Shaping a nanobody against a Paenibacillus FeS cluster biogenesis protein

An aspartate in a loop just beyond a helix offers a negative charge to the binder's lysines. It belongs to our target, an FeS cluster biogenesis domain-containing protein from Paenibacillus, and the binder is a nanobody. Every structure and binding outcome here is computed rather than measured.

Target sequence: MQITLDQAAKEMISRQLGDQEGQLRLVYDTEGCGCYGITVLHIVNKPQPHDEKLLNDDFPFWVDPQHAVFYEDQLTLKGEPVTRSFKLSGQSQSYNLNMRLEDQR

Starting nanobody: EVQLVESGGGLVQPGGSLRLSCAASGFPFRDYSMAWFRQAPGKEREGVSGIIIRTGVTYYADSVKGRFTISSDNAKNTVYLQMNSLRPEDTAVYYCARSTNRYIYSLKPEKYAYWGKGTLVTVSS

Predicted structure:
């Protein structure tokens, strides 16, 4: 499974990382939605012990393998600077059109 | 073992251009941010521009946006600063620096661990 970032996404993530190191985690969060989860992007110090790496040359990206089954093998992450959000999509569907980046460091 | 060698400084008239180079060695070039800083007489060293080598993300101080362009040639382990529309206020010693940590999006001098000796840029009539 791999994730590809556009230039806006790279810039927005780099700005949030700032002067501290961090790693990215794709999280399927069910707490805010009782019927179905929503994908969010976290900045973390360490991946969870069970996390698997997403192929990406720009940043260390991780996902819980139990949630990885929800996604296509090839993901695209686009940044939206005006709304300070991201669009996560695959080849056949979109997973979150207004995804937040949450700094959990 | 980390070495940063700046070159390309000189005397130029207002409105002119210069291109600075920083040859880097002794570390995994792609793993770090590189930046240009400058220090004018009687002033504190200030950040000018930076680049995160791995991602190509660039950033600039407001005073140089639109006039200066930072770039890198990863095959040559070299960072460039193209300075256009130069003003007398740009006169300073320009330093190349490598970040302490990876993925640094900052022009704070304390986030940079290694420094070149600097190259003088003089903008004068």
């Amino acid at each position: 499974m791999q994730i590809t970032l556009d230039q806006a996404a790279k810039e927005m993530i780099s700005r949030q990382l700032g002067d501290q190191e961090g790693q990215l985690r794709l999280v399927y969060d069910t707490e805010g939605c009782g019927c179905y989860g929503i994908t969010v992007l976290h900045i973390v110090n360490k991946p969870q012990p069970h996390d698997e790496k997403l192929l990406n040359d720009d940043f260390p990206f991780w996902v819980d393998p139990q949630h990885a089954v929800f996604y296509e093998d090839q993901l695209t992450l686009k940044g939206e600077p005006v709304t300070r959000s991201f669009k996560l999509s695959g080849q056949s569907q979109s997973y979150n059109l207004n995804m937040r980046l949450e700094d959990q460091r | 073992e980390v070495q940063l060698v700046e070159s390309g400084g000189g005397l130029v008239q207002p409105g002119g251009s210069l291109r600075l180079s920083c040859a880097a060695s002794g570390f995994p070039f792609r793993d770090y941010s590189m930046a240009w800083f400058r220090q004018a007489p009687g002033k504190e060293r200030e950040g000018v521009s930076g680049i995160i080598i791995r991602t190509g993300v660039t950033y600039y101080a407001d005073s140089v946006k639109g006039r200066f362009t930072i770039s890198s040639d990863n095959a040559k382990n070299t960072v460039y600063l193209q300075m256009n529309s130069l003003r007398p206020e740009d006169t300073a010693v320009y330093y190349c620096a490598r970040s302490t940590n990876r993925y640094i999006y900052s022009l704070k001098p304390e986030k940079y661990a290694y420094w070149g000796k600097g190259t003088l840029v003089t903008v004068s009539s």

Numbering is sequential along each chain. Each mutant changes the binder and is compared with the template, the best design so far.

Problem: Can you tell whether Tyr105Gln improves or worsens binding?

Solution: It is predicted to worsen it. In CDR3, Tyr105 lies against target Ser14, Arg15 and Gly18, hydrogen bonding to Arg15 and, backbone to backbone, to Gly18. The mutant cannot be placed reliably, perhaps because glutamine lacks a broad ring to cover the helix end.

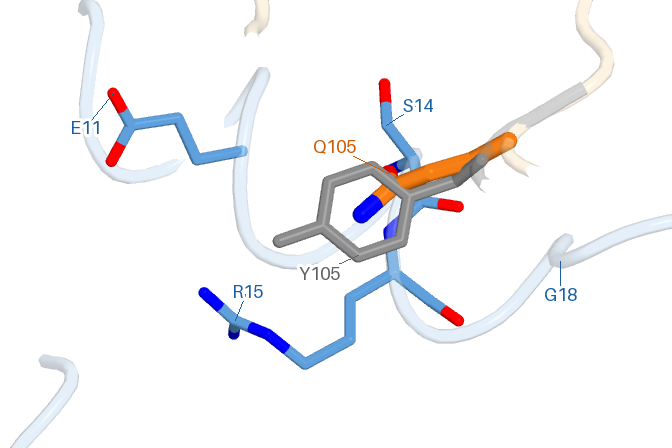
Tyr105Gln near target Ser14, Arg15 and Gly18, with the old side chain gray, the new one orange and target residues blue. Dashes in these pictures mark polar contacts in a single prediction; the text follows the consensus of the predictions, so the two can differ.

Problem: What happens to binding when the binder carries Ile52Thr?

Solution: Predicted binding deteriorates, and the mutant's position is uncertain. Ile52, in CDR2, only grazes target Ser14, so its contacts explain little. Isoleucine stays.

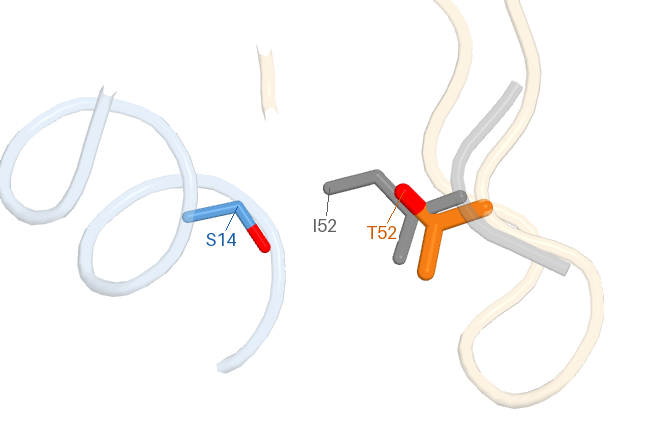
Ile52Thr beside target Ser14.

Problem: Does binding rise after Thr55Val?

Solution: Yes, predicted binding rises greatly, and this mutant becomes the template. In CDR2, Thr55 rests on target Asp58 and Phe59. Valine keeps both and adds target Lys10. The backbones of binder residues 55 and 56 now hydrogen bond to target Gln7, and binder Tyr103 bonds to the target's Asp58 backbone. Replacing a hydroxyl with a methyl probably suits the greasy surface of the phenylalanine and the lysine's stem.

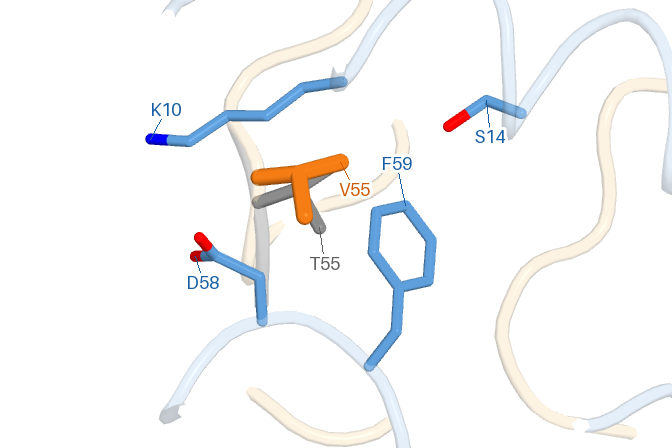
Thr55Val among target Lys10, Ser14, Asp58 and Phe59.

Problem: What outcome do you expect from Arg54Lys?

Solution: Binding is likely impaired, so arginine stays. In CDR2, Arg54 lies against target Asp57 and Asp58, forming a salt bridge and a hydrogen bond with Asp57. Lysine keeps only the hydrogen bond to that residue's backbone, and binder Arg30 also loses its bridge to it. Arginine's broad, forked tip seems to matter beyond its charge.

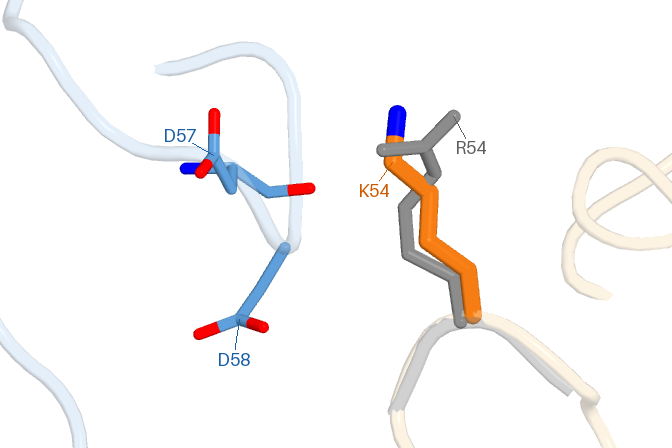
Arg54Lys beside target Asp57 and Asp58.

Problem: With Val55 in place, does Tyr105Gln improve or worsen binding?

Solution: It greatly worsens predicted binding. Glutamine retains the backbone bond to target Gly18 but loses tyrosine's packing and its bond to target Arg15. The hydrogen bonds gained with Val55 vanish too, suggesting that the ring steadies the whole interface.

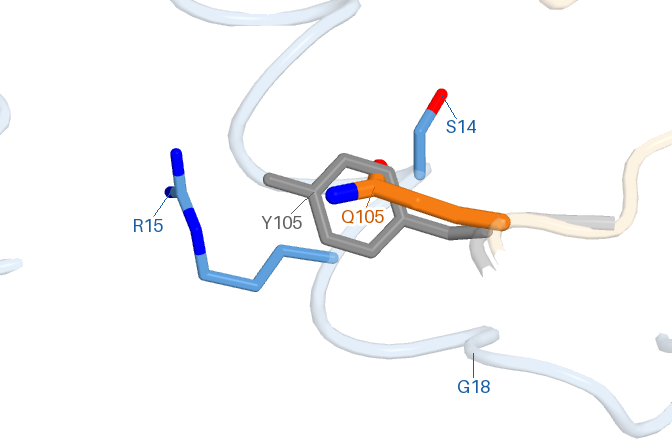
Tyr105Gln beside target Ser14, Arg15 and Gly18.

Problem: What happens to binding with Val57Pro?

Solution: Predicted binding deteriorates sharply, with no dependable placement. Val57, in CDR2, sits on the target helix at Lys10, Glu11 and Ser14. Proline restricts the backbone and lacks an amide hydrogen, so it may distort this loop.

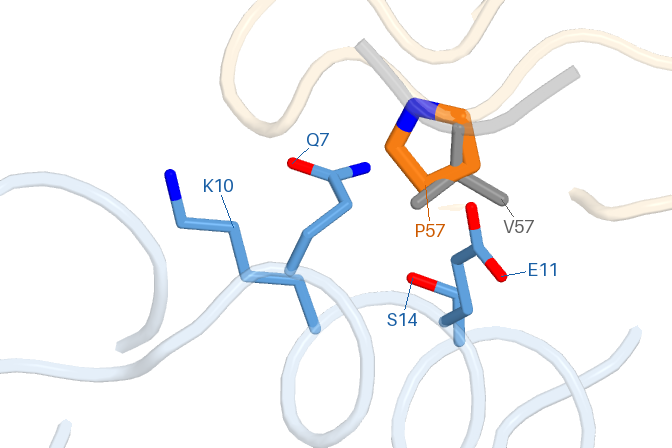
Val57Pro near target Gln7, Lys10, Glu11 and Ser14.

Problem: Does binding rise after Tyr105Lys?

Solution: No, it is predicted to fall steeply, and the binder finds no clear seat. Lysine removes the ring that covers target Ser14, Arg15 and Gly18, and its positive charge may repel that arginine.

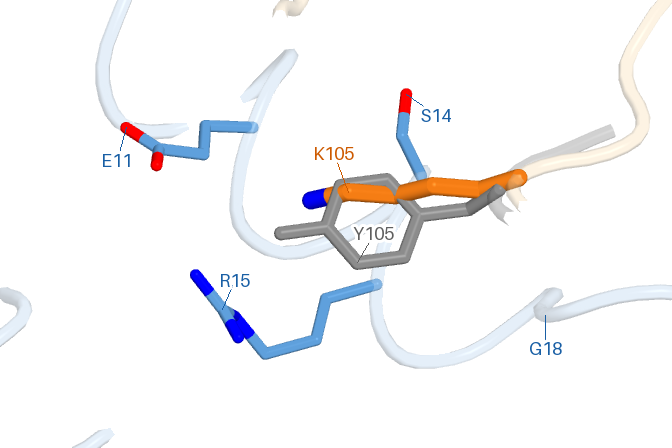
Tyr105Lys, laid onto the earlier design's pose, near target Glu11, Ser14, Arg15 and Gly18.

Problem: How should Tyr105His compare with the template?

Solution: Binding is likely impaired. Histidine preserves the packing on target Ser14, Arg15 and Gly18 and the backbone bond, but loses the hydrogen bond to Arg15. A smaller ring apparently does part of tyrosine's job, consistent with a milder loss than glutamine or lysine causes on this template. Tyrosine stays.

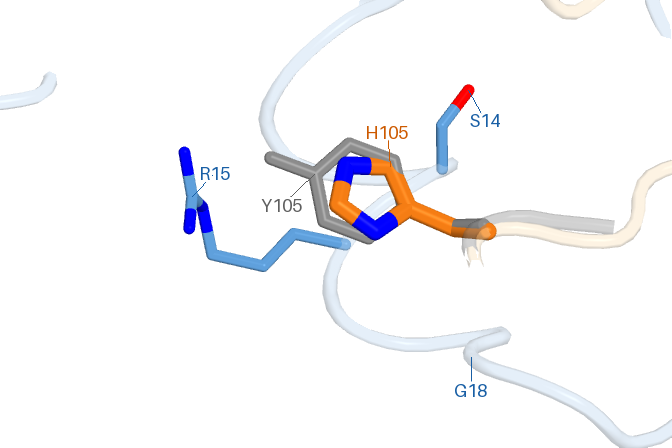
Tyr105His beside target Ser14, Arg15 and Gly18.

Problem: Can you tell whether Ile104Asn helps or harms binding?

Solution: It is predicted to help, and the change is carried forward. Both side chains at this CDR3 position touch target Asp19. With asparagine, binder Asn101 gains a hydrogen bond to that aspartate's backbone, and binder Tyr103 reaches target Leu17. A small polar residue may let its neighbors settle closer to this charged loop.

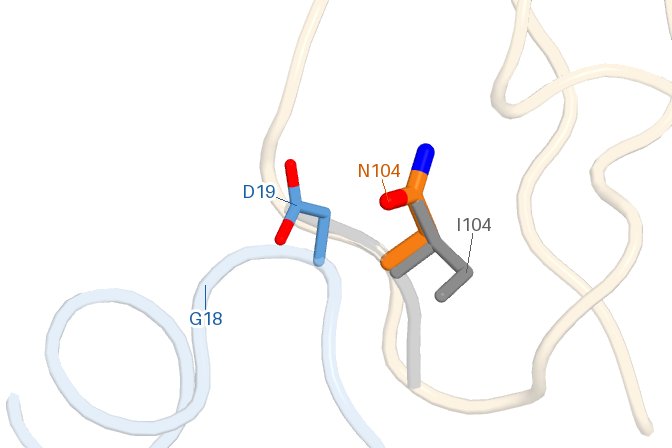
Ile104Asn beside target Gly18 and Asp19.

Problem: What happens when the binder carries Arg30Leu and Asn101Ser together?

Solution: Binding probably deteriorates in this prediction, so neither is kept. In CDR1, leucine loses Arg30's salt bridge to target Asp57, and binder Arg54 loses its bridge as well. In CDR3, the shorter serine gives up Asn101's bond to the target's Asp19 backbone and only brushes target Glu21. Either change, or both, could be responsible.

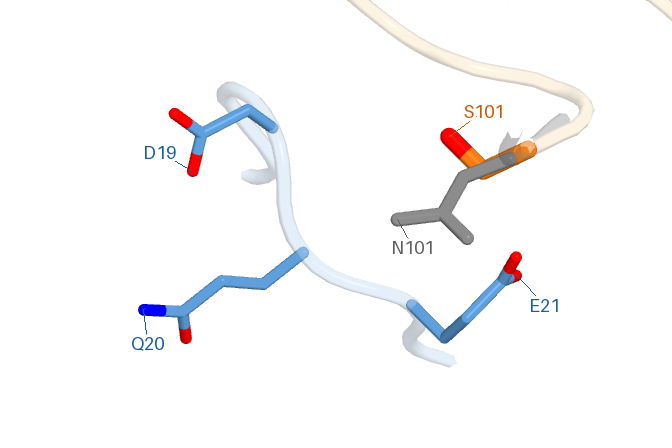
Asn101Ser near target Asp19, Gln20 and Glu21.

Problem: Does binding rise after Tyr103Leu?

Solution: No, predicted binding falls sharply, and the mutant has no trustworthy placement. Tyr103, in CDR3, spans target Leu17, Asp58, Phe59 and Pro60 and hydrogen bonds to the Asp58 backbone. Leucine is hydrophobic too, but probably lacks the reach, and it has no hydroxyl.

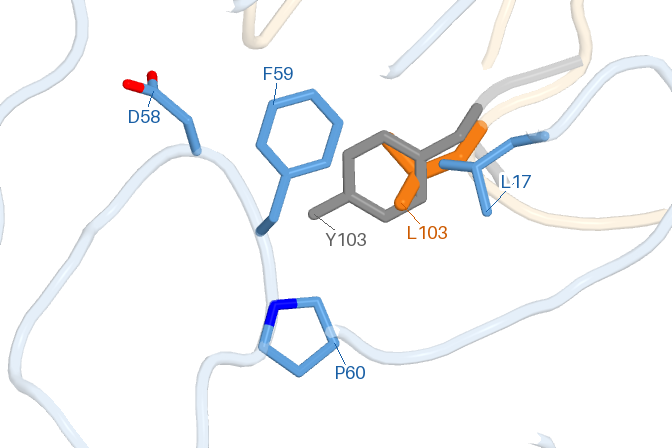
Tyr103Leu among target Leu17, Asp58, Phe59 and Pro60.

Problem: What outcome do you expect from Ser33Thr combined with Gly56Asp?

Solution: Binding is likely improved, and both changes enter the template. Position 33, in CDR1, makes no lasting target contact before or after. In CDR2, Gly56 by this stage only skims target Gln7, whereas Asp56 hydrogen bonds to it through its own backbone. Binder Asn104 meanwhile loosens from target Asp19. Replacing flexible glycine may steady the loop, but the credit cannot be divided between the changes.

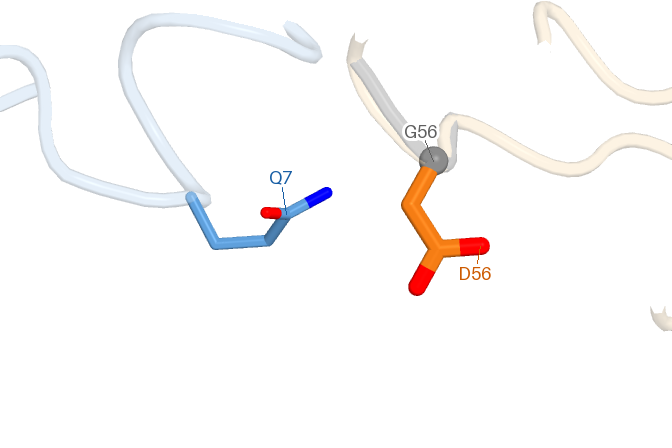
Gly56Asp beside target Gln7.

Problem: Does Ala113Asp improve or worsen binding?

Solution: Neither; the prediction looks neutral, and the template keeps alanine. Neither side chain at this CDR3 position holds a target contact, which probably explains why the added charge matters little.

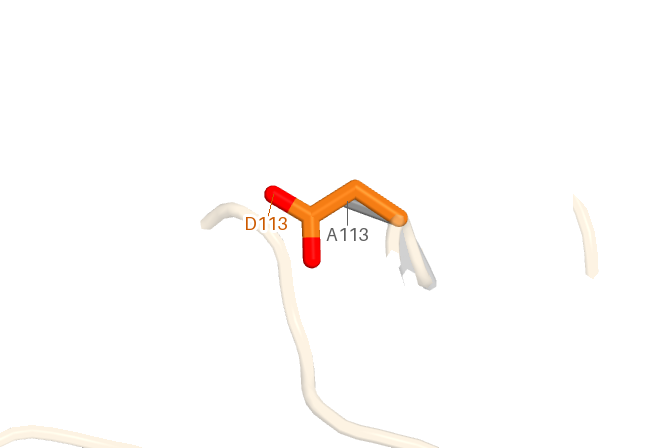
Ala113Asp, with no target residue close enough to draw.

Problem: What happens to binding with Asn104Tyr?

Solution: Predicted binding deteriorates greatly, so asparagine stays. Asn104 lightly touches target Gly18 and Asp19, while tyrosine presses on Asp19. Binder Asn101 trades its bond to the Asp19 backbone for one to target Glu21, and binder Tyr103 leaves target Leu17. As with isoleucine, a bulkier, greasier residue here seems to displace its neighbors.

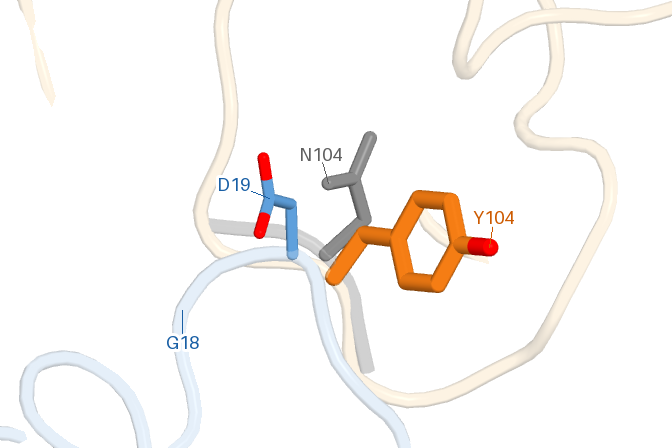
Asn104Tyr beside target Gly18 and Asp19.

Problem: Does binding rise after Asp56Asn?

Solution: No, predicted binding stays about flat, and aspartate is retained. Both residues bond to target Gln7 through their own backbone, so the negative charge appears dispensable.

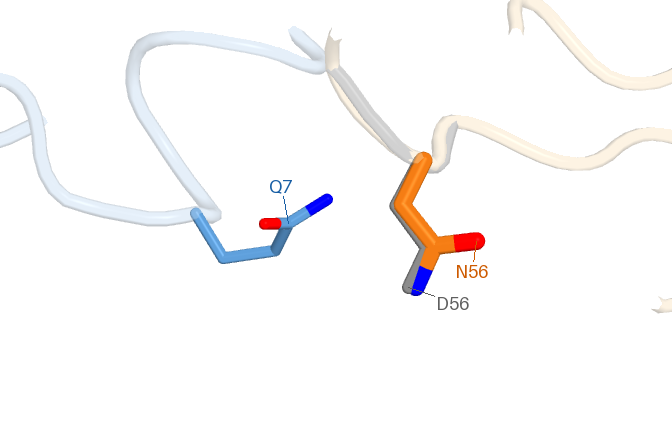
Asp56Asn beside target Gln7.

Problem: How should Val55Phe compare with the template?

Solution: Binding is likely much impaired, and the complex cannot be modelled with confidence. Val55 nestles against target Lys10, Asp58 and Phe59 while its backbone bonds to target Gln7. Phenylalanine is probably too large for a space that suits valine.

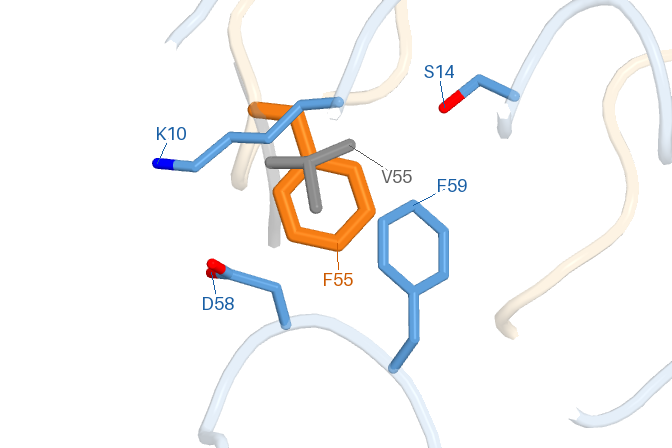
Val55Phe among target Lys10, Ser14, Asp58 and Phe59.

The best design carries Ser33Thr, Thr55Val, Gly56Asp and Ile104Asn. It is predicted to bind far better than the start, with a confidently modelled interface.

Final nanobody: EVQLVESGGGLVQPGGSLRLSCAASGFPFRDYTMAWFRQAPGKEREGVSGIIIRVDVTYYADSVKGRFTISSDNAKNTVYLQMNSLRPEDTAVYYCARSTNRYNYSLKPEKYAYWGKGTLVTVSS

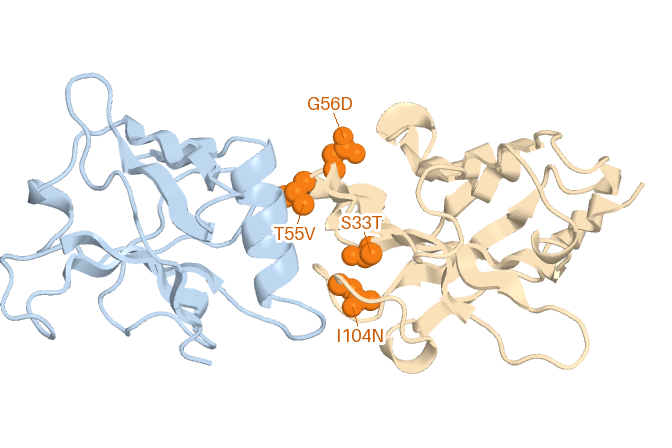
The final complex, with the target pale blue, the binder pale orange and side chains that differ from the start as orange spheres.

What does this target want? Along its helix and the neighboring Phe59, the predictions favor compact hydrophobic binder residues, Val55 and Val57, with the CDR2 backbone bonding to target Gln7. Aspartate and asparagine serve about equally at binder position 56. The predictions also favor rings with hydroxyl tips: binder Tyr103 across target Leu17 and Phe59, and binder Tyr105 over target Ser14, Arg15 and Gly18.

The target's acidic loops meet complementary partners. Binder Arg30 and Arg54 pair with target Asp57, while binder Asn101 and Lys108 bond to target Asp19, although only Arg54 among these is tested alone. Beside that aspartate, small polar Asn104 is preferred. The predictions argue against bulk at binder positions 55 and 104, proline at 57, lysine at 54, threonine at 52, and giving up tyrosine at 103 or 105.